HypA/HybF from Bacillales is a protein that helps incorporate nickel into hydrogenase. The site of interest spans a helix near its N-terminus and a strand near its C-terminus, along with the neighboring loops.

Target sequence: MHEVSLIYEVLVHVEQASRQEGMDKVTTIKLTIGNQMMVMPEALQFAFDTLRKEPAAEAELKWEIVEGNDFYIDYIEGEEASD

The binder is an antibody Fv with this starting sequence: VH: QVQLQQSDAELVKPGASVKISCKASGYIFIIEKMHWVKQKPEQGLEWIGYIKPHRDDIKYNEKFKGKATLTADKSSSTAYMQLNSLTSEDSAVYFCKMSSSIYWGQGTTLTVSS VL: DIVMTQSQKFMSTSLGNRVSVTCKASQNVRKRLAWFQQKPGQSPKTLIYSASNRASGVPDRFTGSGSGTDFTLTINNVQSEDLAEYFCQQFRSGPWTFGGGTKLEIK

Predicted complex (target, then binder):
């Protein structure tokens, strides 16, 4: 499924970024989605709810739709690890 | 899979200002913080600051407050650094770097010459 | 500011040898330290993050170790392509300062 594949890649990138930034928990993931990507927002959310895991197990997924065929993560937010 | 493309080298006079750009592109990448770094020939690297484009959250190295101004255009995934009141001490290569990327921008050489 | 000191500014070695590049922080930075490689004429490249984690695509002959104030980048089985300058940077407290660099020459 298109949305499942996209969310899987998103979650892989988020995990890598959280490690590099020292985040224990990701709280927000914001996407930019081109309207030519043929993404259904409800299907994307369902895939996210199904596949999410640590560090993003409790993260909120947000997005905005733009003209074109772009698909990327604008930002993530999270809690830094305690030392 | 991600590329940081910086604007071209600049040759400017003392006292002028310059604005260097850094555009992120690629498929599935993260722009959480965009850092700026200065490197003078045969010298070390100095961290200038970062901007979180989504939150307009900007941090500067105190050494560069007043010298550098960081801005961003969220819609184009582009960060900017303006350097003011240029002197020969500002001649350097300037890099941008995303904190989640293993790659840096290609560098922008600034030469301040009278 | 946290001062990062790389006491050896220049090192020379032979192919196949093991070298260690050191970095000392003036204050405890826990494991919030990264190592970068800059080959002549190129932009820096991240080798190690969080003191000991290799970045994607970095050969396993590069290892990072240490925590607190004393950190080491170890290069095993040095190859000709390892000719570069190596920098550490701390991410514990702003400003996020760099070490002065260590130039590795391959004889």

All structures and binding outcomes here are computational predictions, and none comes from an experiment. Binder residues are marked HC (heavy chain) or LC (light chain) and numbered sequentially along each chain, not by an antibody scheme. Unmarked residues belong to the target. Each mutant is built from the incumbent, the best design so far, and compared with it.

## HC I28T with LC Y49S

HC I28, in CDR-H1, rests against target E9, H13 and F71 and shares a backbone hydrogen bond with F71. Framework residue LC Y49 lies against R19 and Q20. Both become smaller, polar residues.

Predicted affinity decreases, and the mutant cannot be placed reliably on the target. Lost packing surface is a plausible cause, though either mutation could be responsible.

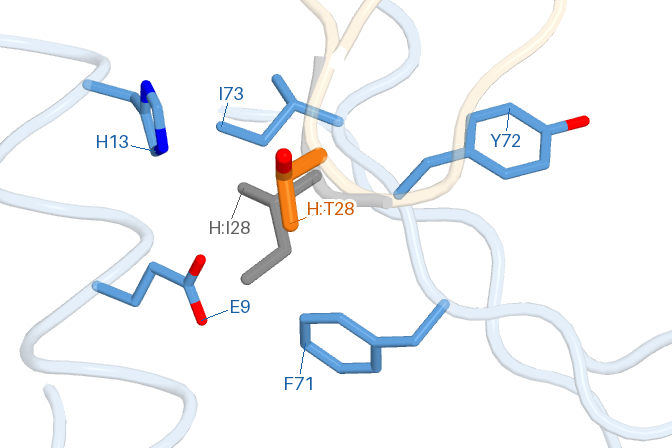
HC I28T is shown with the old side chain in gray, the new one in orange, and target residues including E9, H13 and F71 in blue. Throughout, dashed lines are the polar contacts of just the one model drawn; a bond that most other predictions lack is treated as absent in the text.

## HC F29V

HC F29 leans on target Y72 while its backbone pairs with I73. Valine replaces its ring with a short, branched side chain.

The mutant is predicted to bind more weakly. No dependable pose emerges, but valine may be too short to cover Y72.

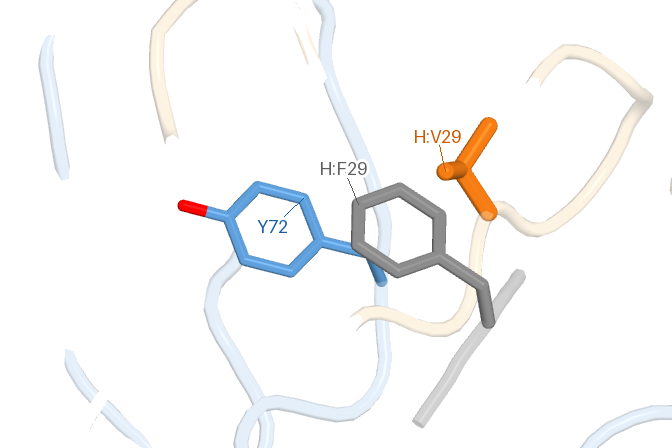
HC F29V is shown beside target Y72.

## HC I30A with HC S100Q

HC I30 touches both H13 on the target helix and I73 on the strand. HC S100, in CDR-H3, sits against A17.

This pair is inferior by the score, so the starting design remains the incumbent. The modelled complex is too uncertain to read. Alanine may leave a gap between helix and strand, or glutamine may crowd A17.

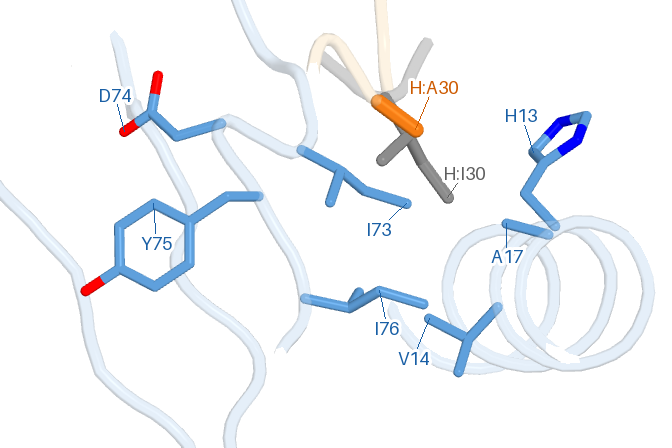
HC I30A appears among target residues including H13, A17 and I73.

## HC F29R with HC I31A

Arginine replaces the HC F29 ring that lies on Y72. Alanine replaces HC I31, which only grazes I73 and D74.

Predicted affinity increases, and both mutations are carried forward. HC R29 keeps the Y72 contact and the backbone bond to I73, and adds a salt bridge with D70. HC A31 settles against Y72 and forms its own backbone bond with I73. Hydrogen bonds from HC S77 to Y72 and HC S99 to E21 disappear.

Arginine probably suits this spot because its long stem can cover a ring while its tip reaches an acid. Alanine may let the backbones draw closer. Their separate contributions are unknown.

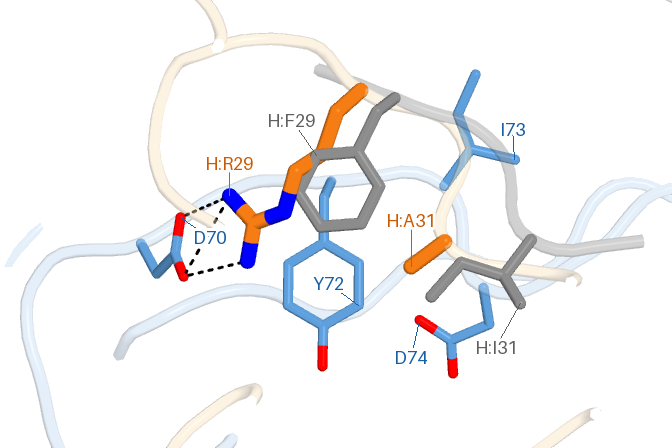
HC F29R and HC I31A are shown with target D70, Y72, I73 and D74.

## LC Y49W

In the incumbent, LC Y49 contacts Q20 on the helix. Tryptophan enlarges its aromatic surface.

The prediction is weaker binding, so tyrosine stays. LC W49 touches both R19 and Q20, and HC S99 regains its bond to E21. These contacts do not explain the decline, a reminder that more contact need not mean a better design.

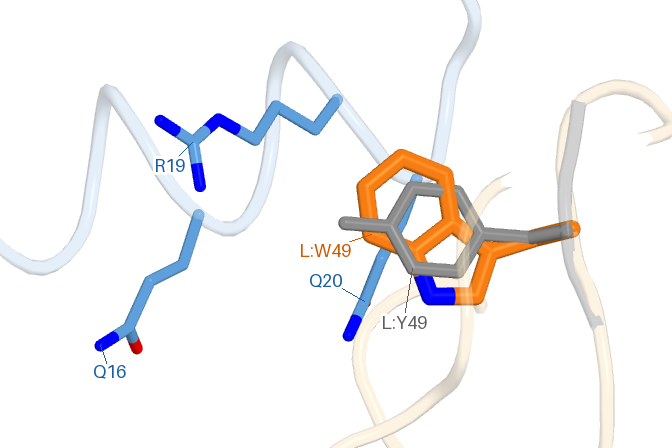
LC Y49W is shown near target Q16, R19 and Q20, with the old binder laid onto the new pose.

## HC E32Q with LC S56I

HC E32 pairs its backbone with D74 and rests on Y75. LC S56, in CDR-L2, has no consistent contact with the target.

The mutant is superior by the score and becomes the incumbent. HC Q32 retains the glutamate's contacts and adds a hydrogen bond to the I76 backbone. LC I56 just brushes Q16, while LC R30 loses its salt bridge with D83.

Unlike charged glutamate, glutamine can donate a side-chain hydrogen bond, and it brings no negative charge to an acidic neighborhood. That is a likely explanation, although a contribution from LC I56 cannot be excluded.

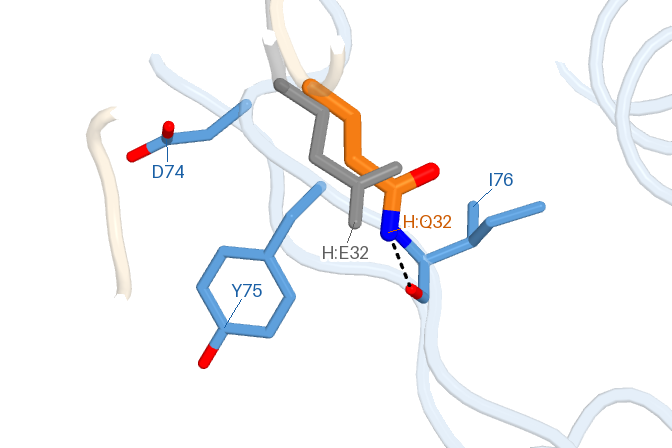
HC E32Q lies alongside target D74, Y75 and I76.

## HC R29F with LC R32K

HC R29, which covers Y72 and pairs with I73, returns to phenylalanine. LC R32, hydrogen-bonded to the Q20 backbone, becomes lysine.

Predicted affinity decreases sharply. HC F29 preserves both of those contacts, but LC K32 no longer engages the target, and HC Y27 leaves F71. Losing either arginine could matter. Lysine keeps the charge but lacks arginine's reach and hydrogen-bonding geometry.

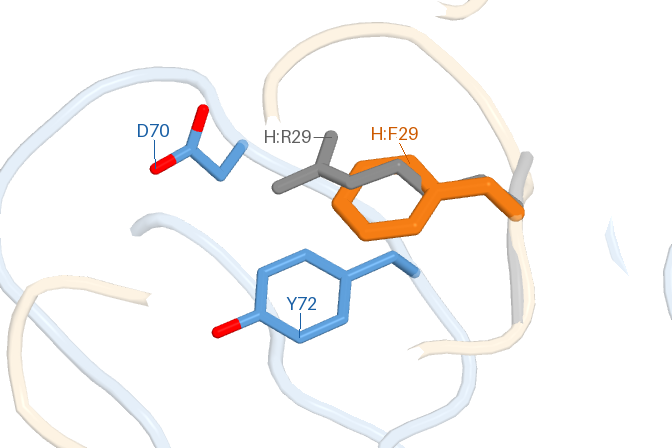
HC R29F is shown with target D70 and Y72.

## LC S50A with LC A55G

Both mutations trim CDR-L2. LC S50 forms a hydrogen bond with the R19 backbone, whereas LC A55 makes no lasting target contact.

Predicted affinity is essentially unchanged, and the incumbent is retained. LC A50 rests against R19, LC G55 stays out of contact, and HC I28 picks up V10. The serine's bond may be worth little, or the new packing may offset its loss.

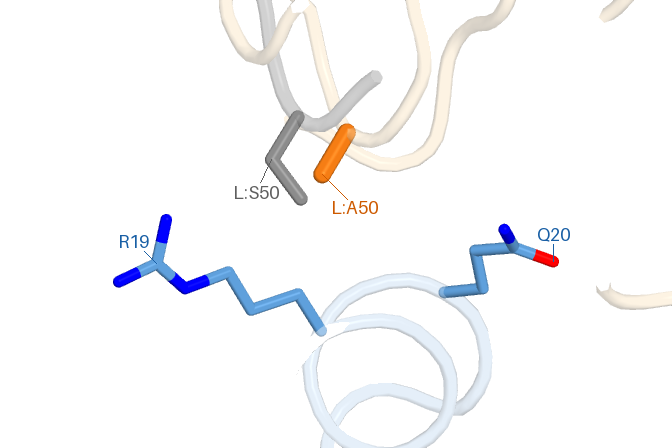
LC S50A appears next to target R19 and Q20.

## HC R29W with LC R32Y

Aromatic residues replace HC R29, which lies over Y72, and LC R32, which bonds to the Q20 backbone.

By the score, this mutant is far inferior. HC W29 maintains the Y72 contact and the backbone pairing, while LC Y32 trades the hydrogen bond for contact with G22. The HC I28 backbone gains a bond to H13, but HC Y27 again loses F71. Removing positive charges may be costly against this acidic target, though the two positions cannot be judged separately.

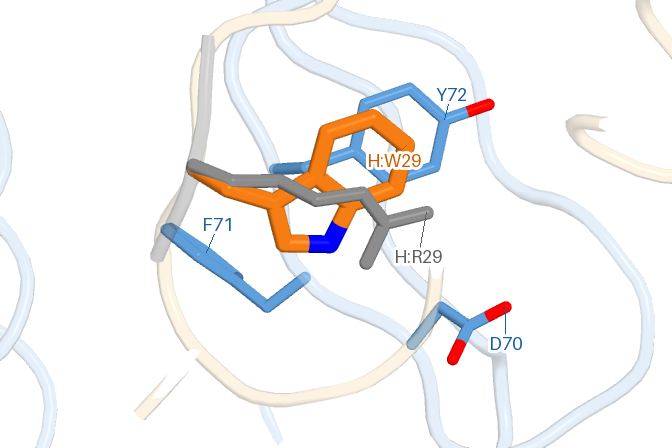
HC R29W is shown near target D70, F71 and Y72.

## HC R29N with HC I30M

HC R29, on Y72, shortens to asparagine. Its neighbor HC I30, between H13 and I73, becomes the more flexible methionine.

The mutant is predicted to bind much more weakly, and its placement is unreliable. Asparagine may cover Y72 poorly, and methionine may support an extended backbone less well than the β-branched isoleucine.

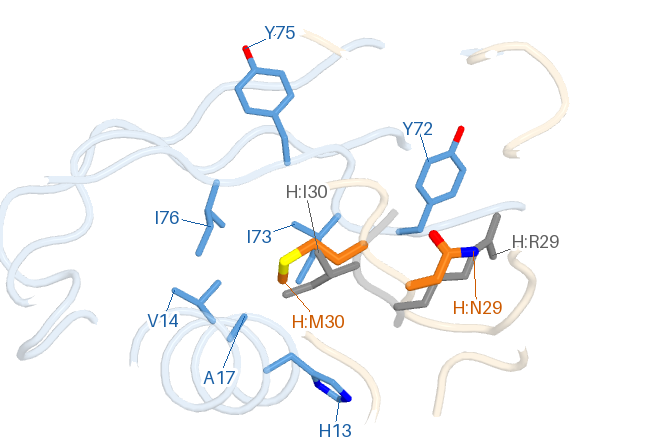
HC R29N and HC I30M appear with target residues including H13, Y72 and I73.

## HC Q32V

HC Q32 pairs with the D74 backbone, lies against Y75 and bonds to the I76 backbone. Valine is shorter and has no polar side-chain group.

A large decrease in predicted affinity follows. HC V32 touches E21 and I76, but both hydrogen bonds and the Y75 contact are gone, and HC A31 comes away from Y72. This single mutation suggests that glutamine holds the loop against the strand in a way that nonpolar contact cannot replace.

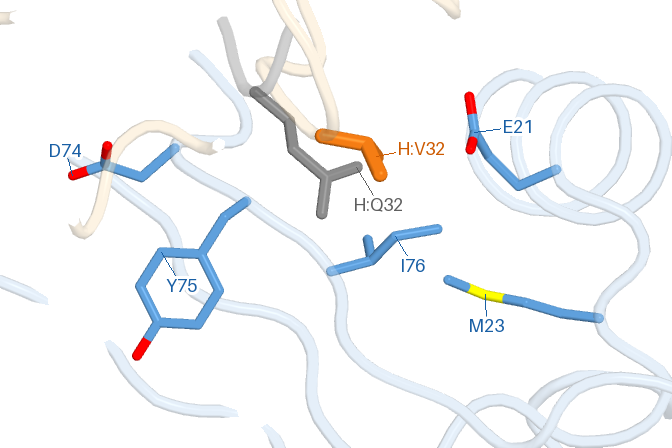
HC Q32V is shown among target residues including E21, D74, Y75 and I76.

## HC Q32I with LC R30S

Isoleucine now replaces HC Q32 along D74, Y75 and I76. LC R30, in marginal contact with D83, becomes serine.

Predicted binding is far weaker. HC I32 meets A17 and I76 without either of glutamine's hydrogen bonds, and HC Y27 loses M37 and F71. LC S30 still skims D83, which gains a salt bridge from LC R92. The resemblance to the valine mutant points to HC position 32 as the likely cause.

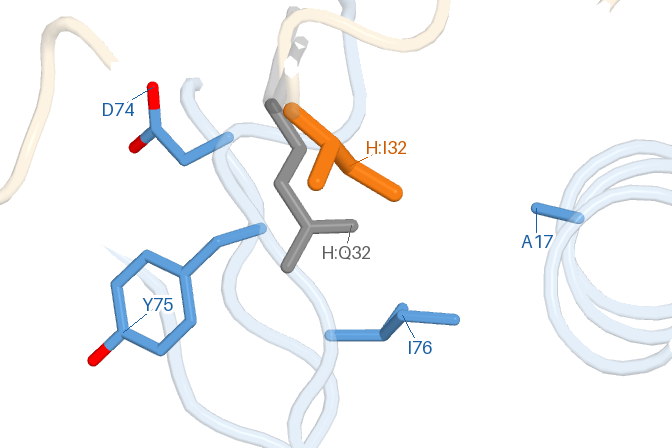
HC Q32I is shown with target A17, D74, Y75 and I76.

## HC R29G with LC I56T

Glycine removes the HC R29 side chain from Y72. Threonine replaces LC I56, which lightly touches Q16.

The result is greatly inferior by the score, with no trustworthy pose to inspect. Glycine offers Y72 no side chain and may loosen the backbone that pairs with I73, although the LC mutation could also contribute.

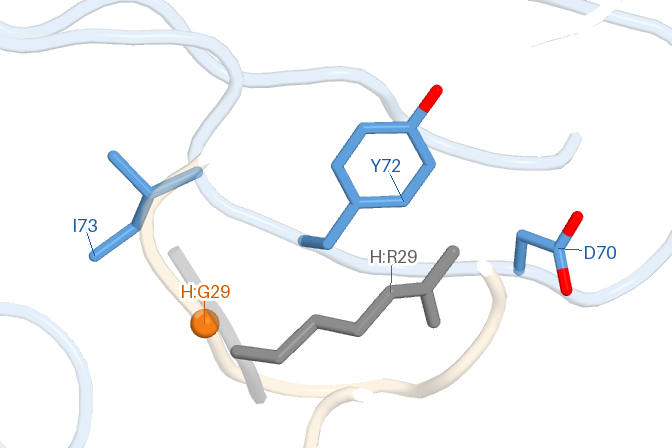
HC R29G appears beside target D70, Y72 and I73.

## LC R30Y with LC S50N

LC R30 makes glancing contact with D83, and LC S50 bonds to the R19 backbone. They become tyrosine and asparagine.

Predicted affinity stays about level, and neither mutation is kept. LC Y30 lies against D83, while LC N50 loses the hydrogen bond and only grazes R19. Elsewhere, HC K74 forms a salt bridge with target D74 but also approaches the like charge of target K30. Gains and losses may cancel.

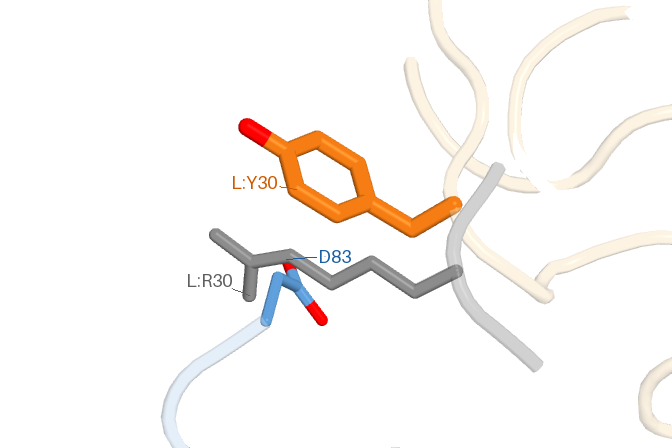
LC R30Y is shown next to target D83.

## HC I28F

In the incumbent, HC I28 contacts E9 and F71. Phenylalanine keeps the position hydrophobic and makes it larger.

The mutant is predicted to bind much more tightly and becomes the incumbent. HC F28 reaches L6, E9, V10, H13 and F71, and its backbone bonds with F71. Next door, HC Y27 gives up L6 but gains contact with D70 and hydrogen bonds to N69. The ring probably fills the space between helix and strand more completely than isoleucine, anchoring the start of the loop.

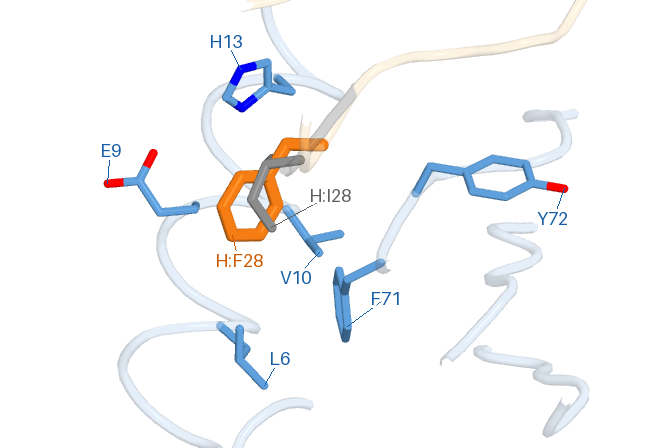
HC I28F is shown among target residues including L6, E9, V10, H13 and F71.

## The resulting design

The best design overall carries HC I28F, HC F29R, HC I31A, HC E32Q and LC S56I. Its predicted affinity is far higher than that of the starting design, and its interface is modelled with confidence.

Final sequence: VH: QVQLQQSDAELVKPGASVKISCKASGYFRIAQKMHWVKQKPEQGLEWIGYIKPHRDDIKYNEKFKGKATLTADKSSSTAYMQLNSLTSEDSAVYFCKMSSSIYWGQGTTLTVSS VL: DIVMTQSQKFMSTSLGNRVSVTCKASQNVRKRLAWFQQKPGQSPKTLIYSASNRAIGVPDRFTGSGSGTDFTLTINNVQSEDLAEYFCQQFRSGPWTFGGGTKLEIK

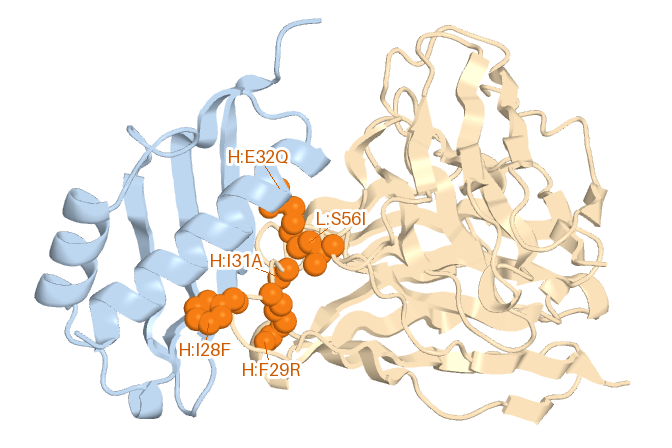
The final complex shows the target in pale blue and the binder in pale orange, with side chains that differ from the start as orange spheres.

## What this target wants from a binder

The predictions favor a CDR-H1 that pairs its backbone with target F71, I73 and D74. The clearest side-chain preferences, each supported by a single mutation, are an aromatic ring at HC 28 between helix and strand, and a hydrogen-bonding glutamine at HC 32. Evidence from paired mutations also favors a long, positive arginine at HC 29 near D70 and Y72, a branched hydrophobic isoleucine at HC 30, and a small alanine at HC 31.

Around this core, HC K33, HC R55 and LC R30 meet the acidic E21, E77 and D83, although LC R30 appears replaceable, as does LC S50. Tyrosine is preferred to tryptophan at LC 49, and keeping arginine at LC 32 is the cautious choice. The predictions argue against shrinking the side chains at HC 28 to 30, exchanging HC R29 for a neutral residue, or placing a branched hydrophobic residue at HC 32.